A protein surface rich in lysine, glutamate and glutamine is already well satisfied by water, so a binder must replace the hydrogen bonds it displaces while finding what little nonpolar surface is available. Such a site, formed by helices and loops, lies on the Bacillota transcriptional regulator Spx. The binder is an antibody Fv with a heavy chain (HC) and a light chain (LC), each numbered sequentially. All structures and effects are computed rather than measured, and rest on a model's judgment of the interface.

Target sequence: MVVLYNYPGCASGRKAKKWLSDHQIQYKEKDISKVFLTKKEIQNLLAKTENGTEDIISNKSNVYKKEESRINDLSISQLIKLIQEQPTILKRPIIINRDKMVVGYDEDELTIIIPKEKRARSTEINYHII

Starting Fv: VH: QVQLLESGAELARPGASVKLSCKASGYTFADSLMQWVRQRPGQGLEWIGAINPGSGNARYSQKFKGKATLTADTSSSTASMQLSSLASEDSAVYYCARLLTTDAYWGQGTSVTVSS VL: DIQMTQSPSSLSASLGGKVTITCKANQDVHDLLAWYQHKPGKGPRLLIYYANKLQSGISSRFSGSGSGRDYSFSISNLEPEDAATYYCLQLESEELTFGGGTKLEIK

The predicted pose of the binder on its target:
């Protein structure tokens, strides 16, 4: 099951949802402004980073600007708590399929992580996944 | 400068409800949780719950479920707590607070007195 | 839910002395522990965060240590203004928990 972590009003989030719908991909959306992220969810995101925490931490966010001087020295537990406390520090959207993650809207990356058979003809699959 | 300004003291009868407010300034209200903490006379600090102002979602200490209801209005940067079915043990000072792991900002406290 | 056992509940000490207060959690809080000072008529004041980090503007007479489930807080070279109630706070869980508090008197 593809999971989309998003925030309402995010342009890249809207593009990602449209791409998934156009390609008949079943997904569950989690609005990070409406839910408390669990420790396990955040651990799962961090485990999928390739270049460390900068993969999922938005340097444009107000939270990052305030925490910038200490963020690179945080332990994993401390970082998880910061994300739980102020989830707008996360880049958006974050799209998960099994062991793969795409951060932001990137068509080439999305094509790679989504199984070919799940991107089958739009009229057959899309209408069963609502 | 972060400031949390709480509403004024409340005097209530048993069984009534009160609504306390907390106006935030000096930061982006929707970016972090707002916490509520109680201290009864001669007692320690007790965590009541927290609200995510962006979503309106709240979590409560088990002790305060059914007693406290947390809301937030992002247009006015105001968090509120309604205390229902007041009893004498609800007489306390109530704080709103922004309790981050690395930082803390507290309101001045609102006294609630429940007496017949 | 995480319970914090703080001890002692009260203590009395002399100017220039040193005191140590402890908090024990019923499960690992991963150094997500803070120490607060609370005086009557004022809001609580954060002293120590991440178990052992001194908050900006706080005297180095205050210190914290510990890990896992066992944490300590100390005040050295006691001054009259140190008379207060002190609390630990765990922030590991989404439901925050204060210790029971320690009332410090300076004789």
């Amino acid at each position: 099951m593809v999971v989309l972590y998003n925030y309402p009003g995010c342009a890249s989030g809207r593009k990602a949802k449209k791409w998934l719908s156009d390609h008949q991909i079943q997904y569950k959306e989690k609005d990070i402004s409406k839910v408390f992220l669990t420790k396990k969810e955040i651990q799962n995101l961090l485990a999928k980073t390739e270049n460390g925490t900068e993969d999922i931490i938005s340097n444009k966010s107000n939270v990052y600007k305030k925490e910038e001087s200490r963020i690179n020295d945080l332990s994993i537990s401390q970082l998880i708590k910061l994300i739980q406390e102020q989830p707008t520090i996360l880049k958006r959207p974050i799209i998960i399929n099994r062991d793969k993650m795409v951060v932001g809207y990137d068509e080439d990356e999305l094509t790679i992580i989504i199984p070919k058979e799940k991107r089958a003809r739009s009229t057959e699959i899309n209408y069963h996944i609502i | 400068q972060v400031q949390l300004l709480e509403s004024g003291a409340e005097l209530a009868r048993p069984g009534a409800s009160v609504k306390l407010s907390c106006k935030a300034s000096g930061y982006t209200f929707a970016d972090s949780l707002m916490q509520w903490v109680r201290q009864r006379p001669g007692q320690g600090l007790e965590w009541i719950g927290a609200i995510n102002p962006g979503s309106g979602n709240a979590r409560y200490s088990q002790k305060f479920k059914g007693k406290a209801t947390l809301t937030a209005d992002t247009s006015s940067s105001t968090a509120s707590m309604q205390l229902s079915s007041l009893a004498s043990e609800d007489s306390a000072v109530y704080y709103c607070a922004r309790l981050l792991t690395t930082d803390a900002y507290w309101g001045q406290g609102t006294s609630v007195t429940v007496s017949s | 839910d995480i319970q914090m056992t703080q001890s002692p509940s009260s203590l009395s000490a002399s100017l220039g002395g040193k005191v140590t207060i402890t908090c024990k959690a019923n499960q690992d809080v991963h150094d997500l522990l803070a120490w607060y000072q609370h005086k009557p008529g004022k809001g609580p004041r954060l002293l120590i965060y991440y178990a052992n980090k001194l908050q900006s503007g706080i005297s180095s007479r205050f210190s914290g240590s510990g890990s896992g489930r066992d944490y300590s807080f100390s005040i050295s070279n006691l001054e009259p203004e140190d008379a207060a109630t002190y609390y630990c706070l765990q922030l590991e869980s989404e439901e925050l928990t204060f210790g029971g508090g320690t009332k410090l008197e300076i004789k």

At the start, HC T101 hydrogen-bonds to Spx E85, and the backbones of LC L91 and S93 bond to Spx K81. HC D103 and LC E92 form salt bridges with Spx K66 and K39, respectively. Each mutant is built from and compared with the current lead, initially this Fv.

## Mutant 1: HC D31L and T101Y

With HC D31L and T101Y, predicted affinity falls. D31 only grazes Spx E85 and T88, whereas T101 bonds to E85, where a tyrosine ring may not fit. The model cannot place this mutant reliably, so the cause is uncertain.

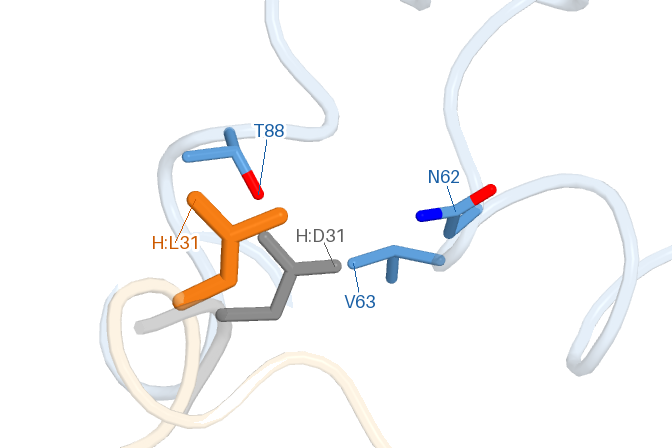
HC D31L, laid onto the earlier pose near Spx N62, V63 and T88, with the old side chain gray, the new one orange and target residues blue. Each close-up shows one of several predicted models, with close polar atoms joined by dashes; the text goes by what most predictions agree on, which may be fewer bonds.

## Mutant 2: HC L33N and LC L32Y

The mutant carrying HC L33N and LC L32Y is predicted to bind worse. The original leucines supply nonpolar contact, HC L33 to Spx F36 and LC L32 to Spx S77, Q78 and K81. No dependable pose emerges to show which change matters.

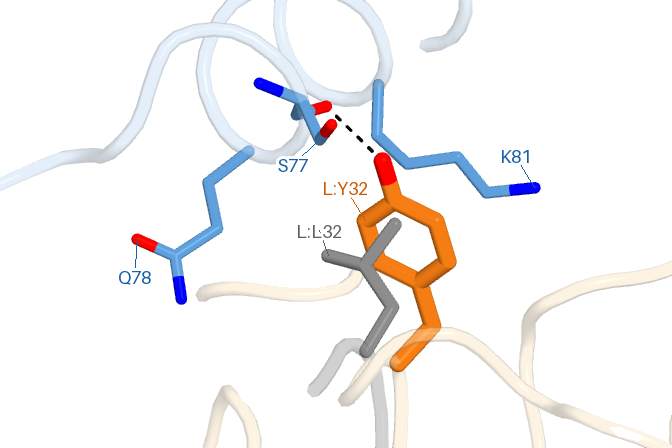
LC L32Y beside Spx S77, Q78 and K81.

## Mutant 3: HC L33V

HC L33V is expected to reduce affinity. Valine still touches Spx F36 and adds a backbone bond to E85, while LC E94 gains a bond to Spx Q84. These gains leave the decline unexplained, although the shorter side chain may cover F36 less well.

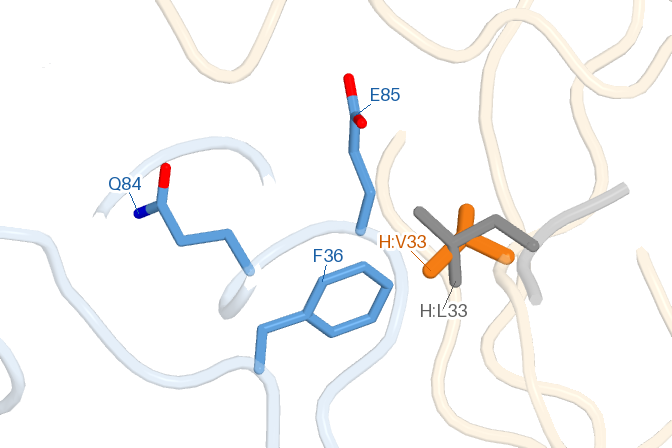
HC L33V with Spx F36, Q84 and E85.

## Mutant 4: HC D103N and LC L32Y

Combining HC D103N with LC L32Y leaves predicted affinity about level. Neutral N103 gives up the salt bridge to Spx K66, while Y32 keeps leucine's contacts and adds hydrogen bonds to Spx S77 and Q78. Gains and losses may cancel, and neither change is kept.

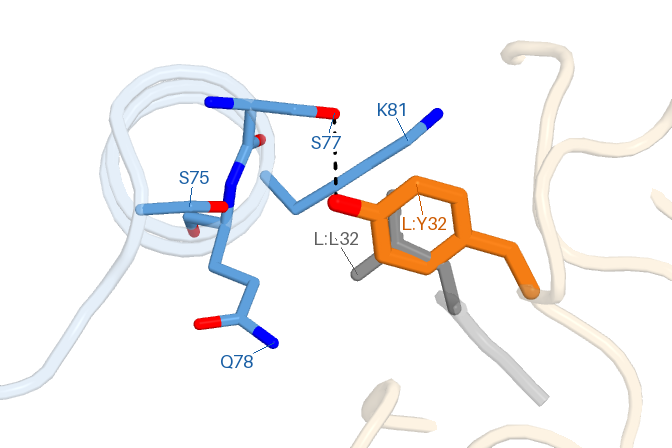
LC L32Y among Spx S75, S77, Q78 and K81.

## Mutant 5: HC T101Y and LC E92L

HC T101Y with LC E92L is far less likely to bind, by the model. The pair replaces the threonine that bonds to Spx E85 and removes the charge that pairs with Spx K39. Both could contribute, but the mutant has no trustworthy pose.

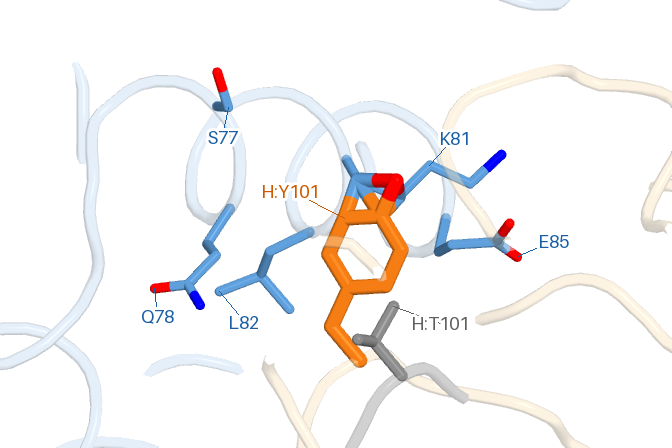
HC T101Y near Spx S77, Q78, K81, L82 and E85.

## Mutant 6: HC D31L and N57Q

Predicted affinity falls with HC D31L and N57Q, and the pose is again uncertain. D31 lies at the edge of the interface and N57 has no lasting contact with Spx, so the old contacts offer little explanation.

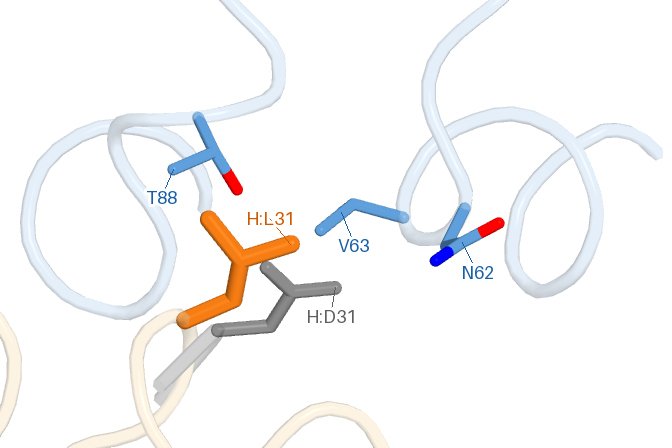
HC D31L, overlaid on the earlier pose beside Spx N62, V63 and T88.

## Mutant 7: HC unchanged, LC H30S

LC H30S is predicted to bind about as well as the current lead. Histidine's contact with Spx S77 gives way to a backbone bond to Q78, and HC D31 gains a bond to Spx Y7. The ring appears dispensable, but the change is not adopted.

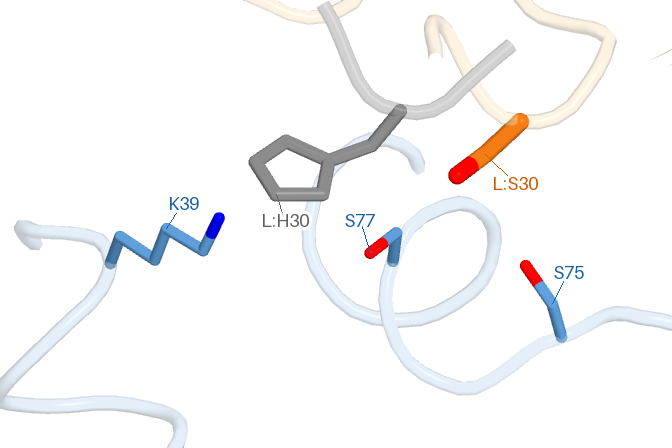
LC H30S with Spx K39, S75 and S77.

## Mutant 8: HC D31P and T101E

HC D31P and T101E together are expected to reduce affinity sharply. The model settles on no clear pose. Glutamate at 101 would put a negative charge beside Spx E85, which threonine bonds to, and proline could distort the first HC loop.

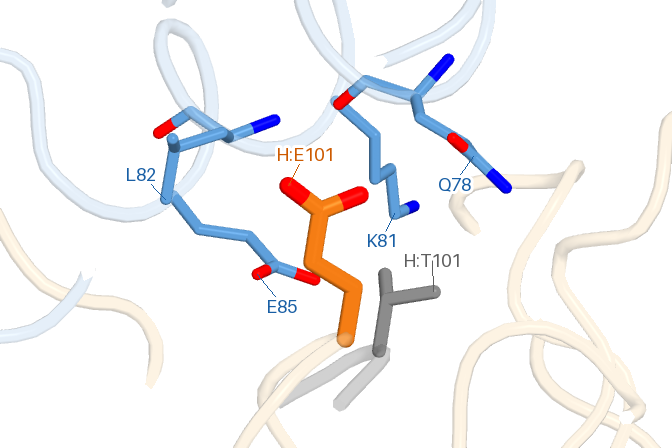
HC T101E near Spx Q78, K81, L82 and E85.

## Mutant 9: HC T101S and LC L91N

The mutant with HC T101S and LC L91N is predicted to bind more tightly and becomes the current lead. S101 preserves threonine's hydrogen bonds to Spx E85, and N91 keeps the backbone bond to Spx K81. The contacts alone do not explain the gain, though less nonpolar bulk may suit this charged patch.

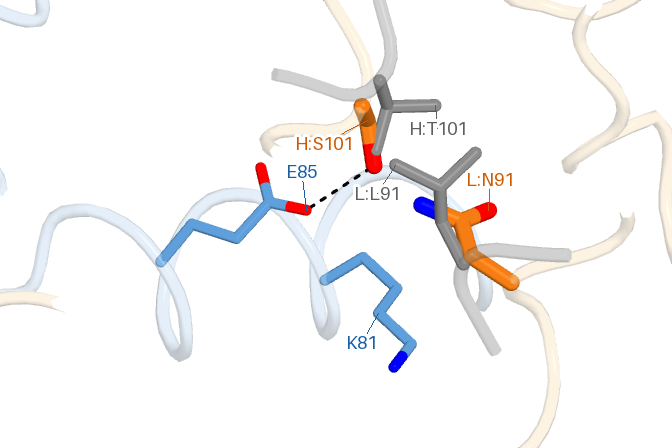
HC T101S and LC L91N beside Spx K81 and E85.

## Mutant 10: HC A30S

HC A30S makes no appreciable difference to predicted affinity. Alanine only brushes Spx S33, and the added hydroxyl finds no steady partner on the target. The current lead keeps A30.

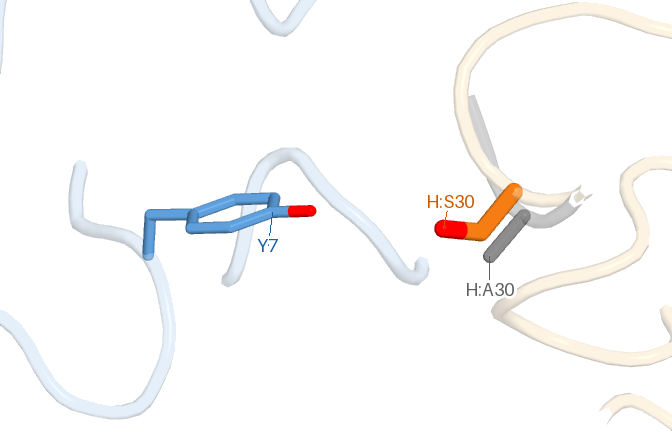
HC A30S near Spx Y7, with the previous binder laid onto the new pose.

## Mutant 11: LC S93G and L96Y

Predicted affinity rises with LC S93G and L96Y, and both are carried forward. Position 93 stays in light contact with Spx K81, while Y96 just reaches K81 and E85, which leucine does not. HC S55 and R59 also come to rest against Spx K34 and F36, respectively. The benefit may therefore lie partly in how the whole Fv sits.

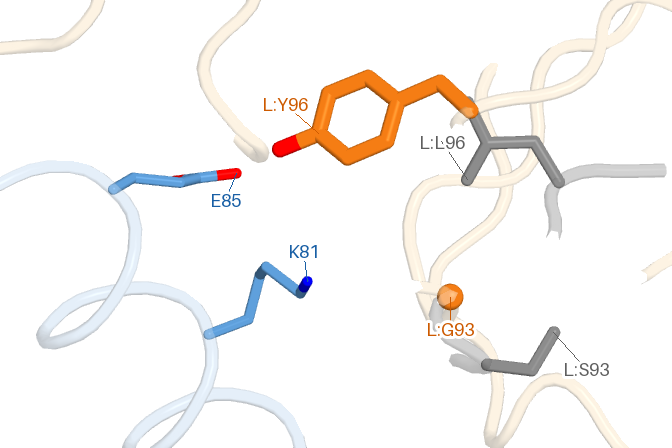
LC S93G and L96Y with Spx K81 and E85.

## Mutant 12: HC S55G

HC S55G is predicted to bind far better and becomes the current lead. Serine's contact with Spx K34 disappears, and glycine only skims S33. However, HC G54 now bonds backbone to backbone with Spx S33, HC N52 lies against S33, and HC L33 meets Spx E85. Glycine's small size and flexibility probably let this HC loop settle closer to the target loop.

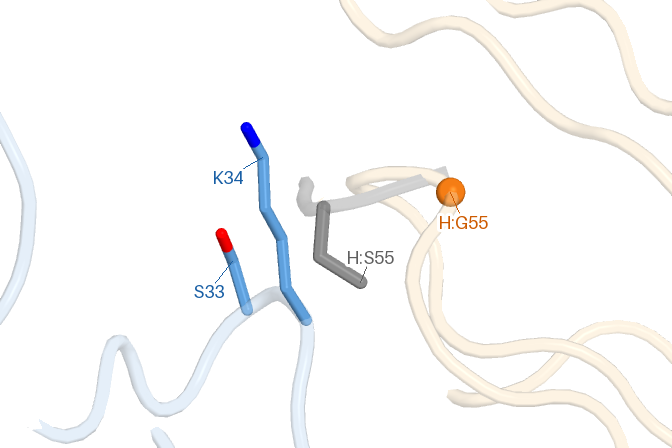
HC S55G beside Spx S33 and K34.

## Mutant 13: HC S32F and Y105H

With HC S32F and Y105H, the Fv is predicted to bind more weakly. F32 keeps serine's contact with Spx Q86 and reaches V63, but HC D31 loses V63 and HC T28 loses its bond to Spx N62. The ring may be displacing its neighbors. H105 also drops tyrosine's faint contact with Spx K66.

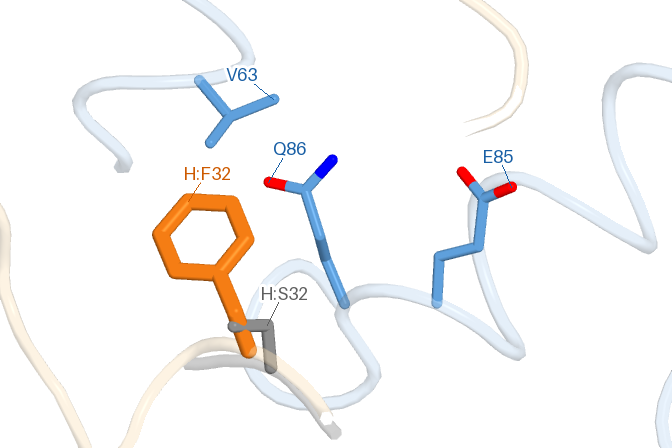
HC S32F among Spx V63, E85 and Q86.

## Mutant 14: HC S32R and LC Y96N

HC S32R with LC Y96N is expected to reduce affinity greatly. R32 adds a hydrogen bond to Spx Q86, but N96 loses the bond that Y96 makes to Spx E85 in the current lead. The backbone pairings of HC L33, G54 and N57 with Spx also break. Crowding at 32 and insufficient reach at 96 are both plausible causes.

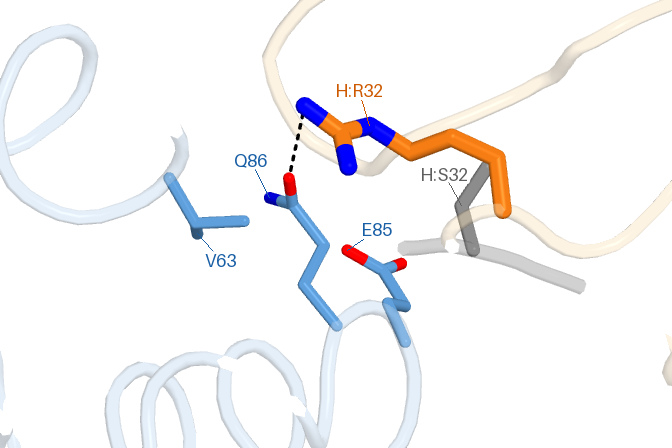
HC S32R with Spx V63, E85 and Q86.

## Mutant 15: HC T102Q and LC Y96V

The HC T102Q and LC Y96V mutant is less likely to bind, by the model. Q102 stays against Spx R70 but loses threonine's bond to E67, and V96 has no hydroxyl to offer Spx E85. HC Q35 picks up a bond to E85, apparently without making up for these losses.

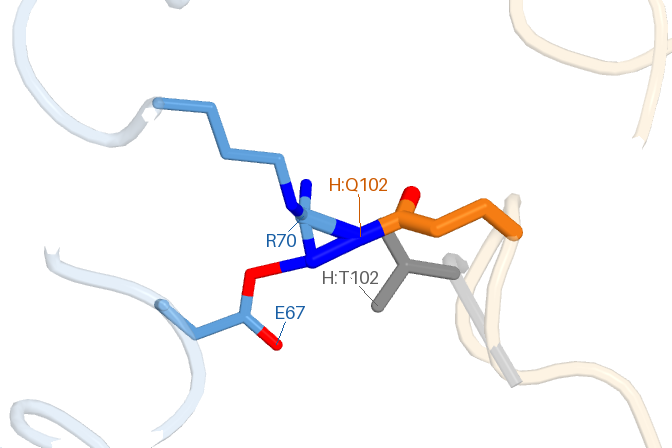
HC T102Q beside Spx E67 and R70.

## What the Spx site favors

The best design is mutant 12, which carries HC S55G and T101S with LC L91N, S93G and L96Y. It has a confidently modelled interface and is predicted to bind far more tightly than the starting Fv.

Final Fv: VH: QVQLLESGAELARPGASVKLSCKASGYTFADSLMQWVRQRPGQGLEWIGAINPGGGNARYSQKFKGKATLTADTSSSTASMQLSSLASEDSAVYYCARLLSTDAYWGQGTSVTVSS VL: DIQMTQSPSSLSASLGGKVTITCKANQDVHDLLAWYQHKPGKGPRLLIYYANKLQSGISSRFSGSGSGRDYSFSISNLEPEDAATYYCLQNEGEEYTFGGGTKLEIK

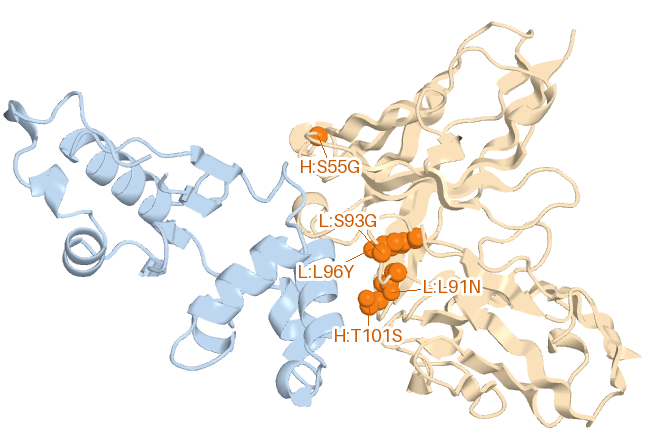
The final complex, with Spx pale blue, the Fv pale orange and side chains that differ from the start shown as orange spheres.

The predictions favor neutral hydrogen-bond donors around Spx E85: a small hydroxyl at HC 101, an amide at LC 91 and a long-reaching tyrosine at LC 96. Spx K81 is met by the backbone at LC 91 and 93. The clearest single preference is for glycine at HC 55, with HC N52, G54 and N57 engaging the Spx S33–V35 loop.

Around this core, the favored design keeps leucine at HC 33, threonine at HC 102 by Spx E67 and R70, and acids at HC 103 and LC 92 facing Spx K66 and K39, although neither salt bridge is tested alone. The predictions disfavor valine at HC 33. On the weaker evidence of paired changes, they also argue against bulk or negative charge at HC 101, large side chains at HC 32, leucine or proline at HC 31, and shortening LC Y96.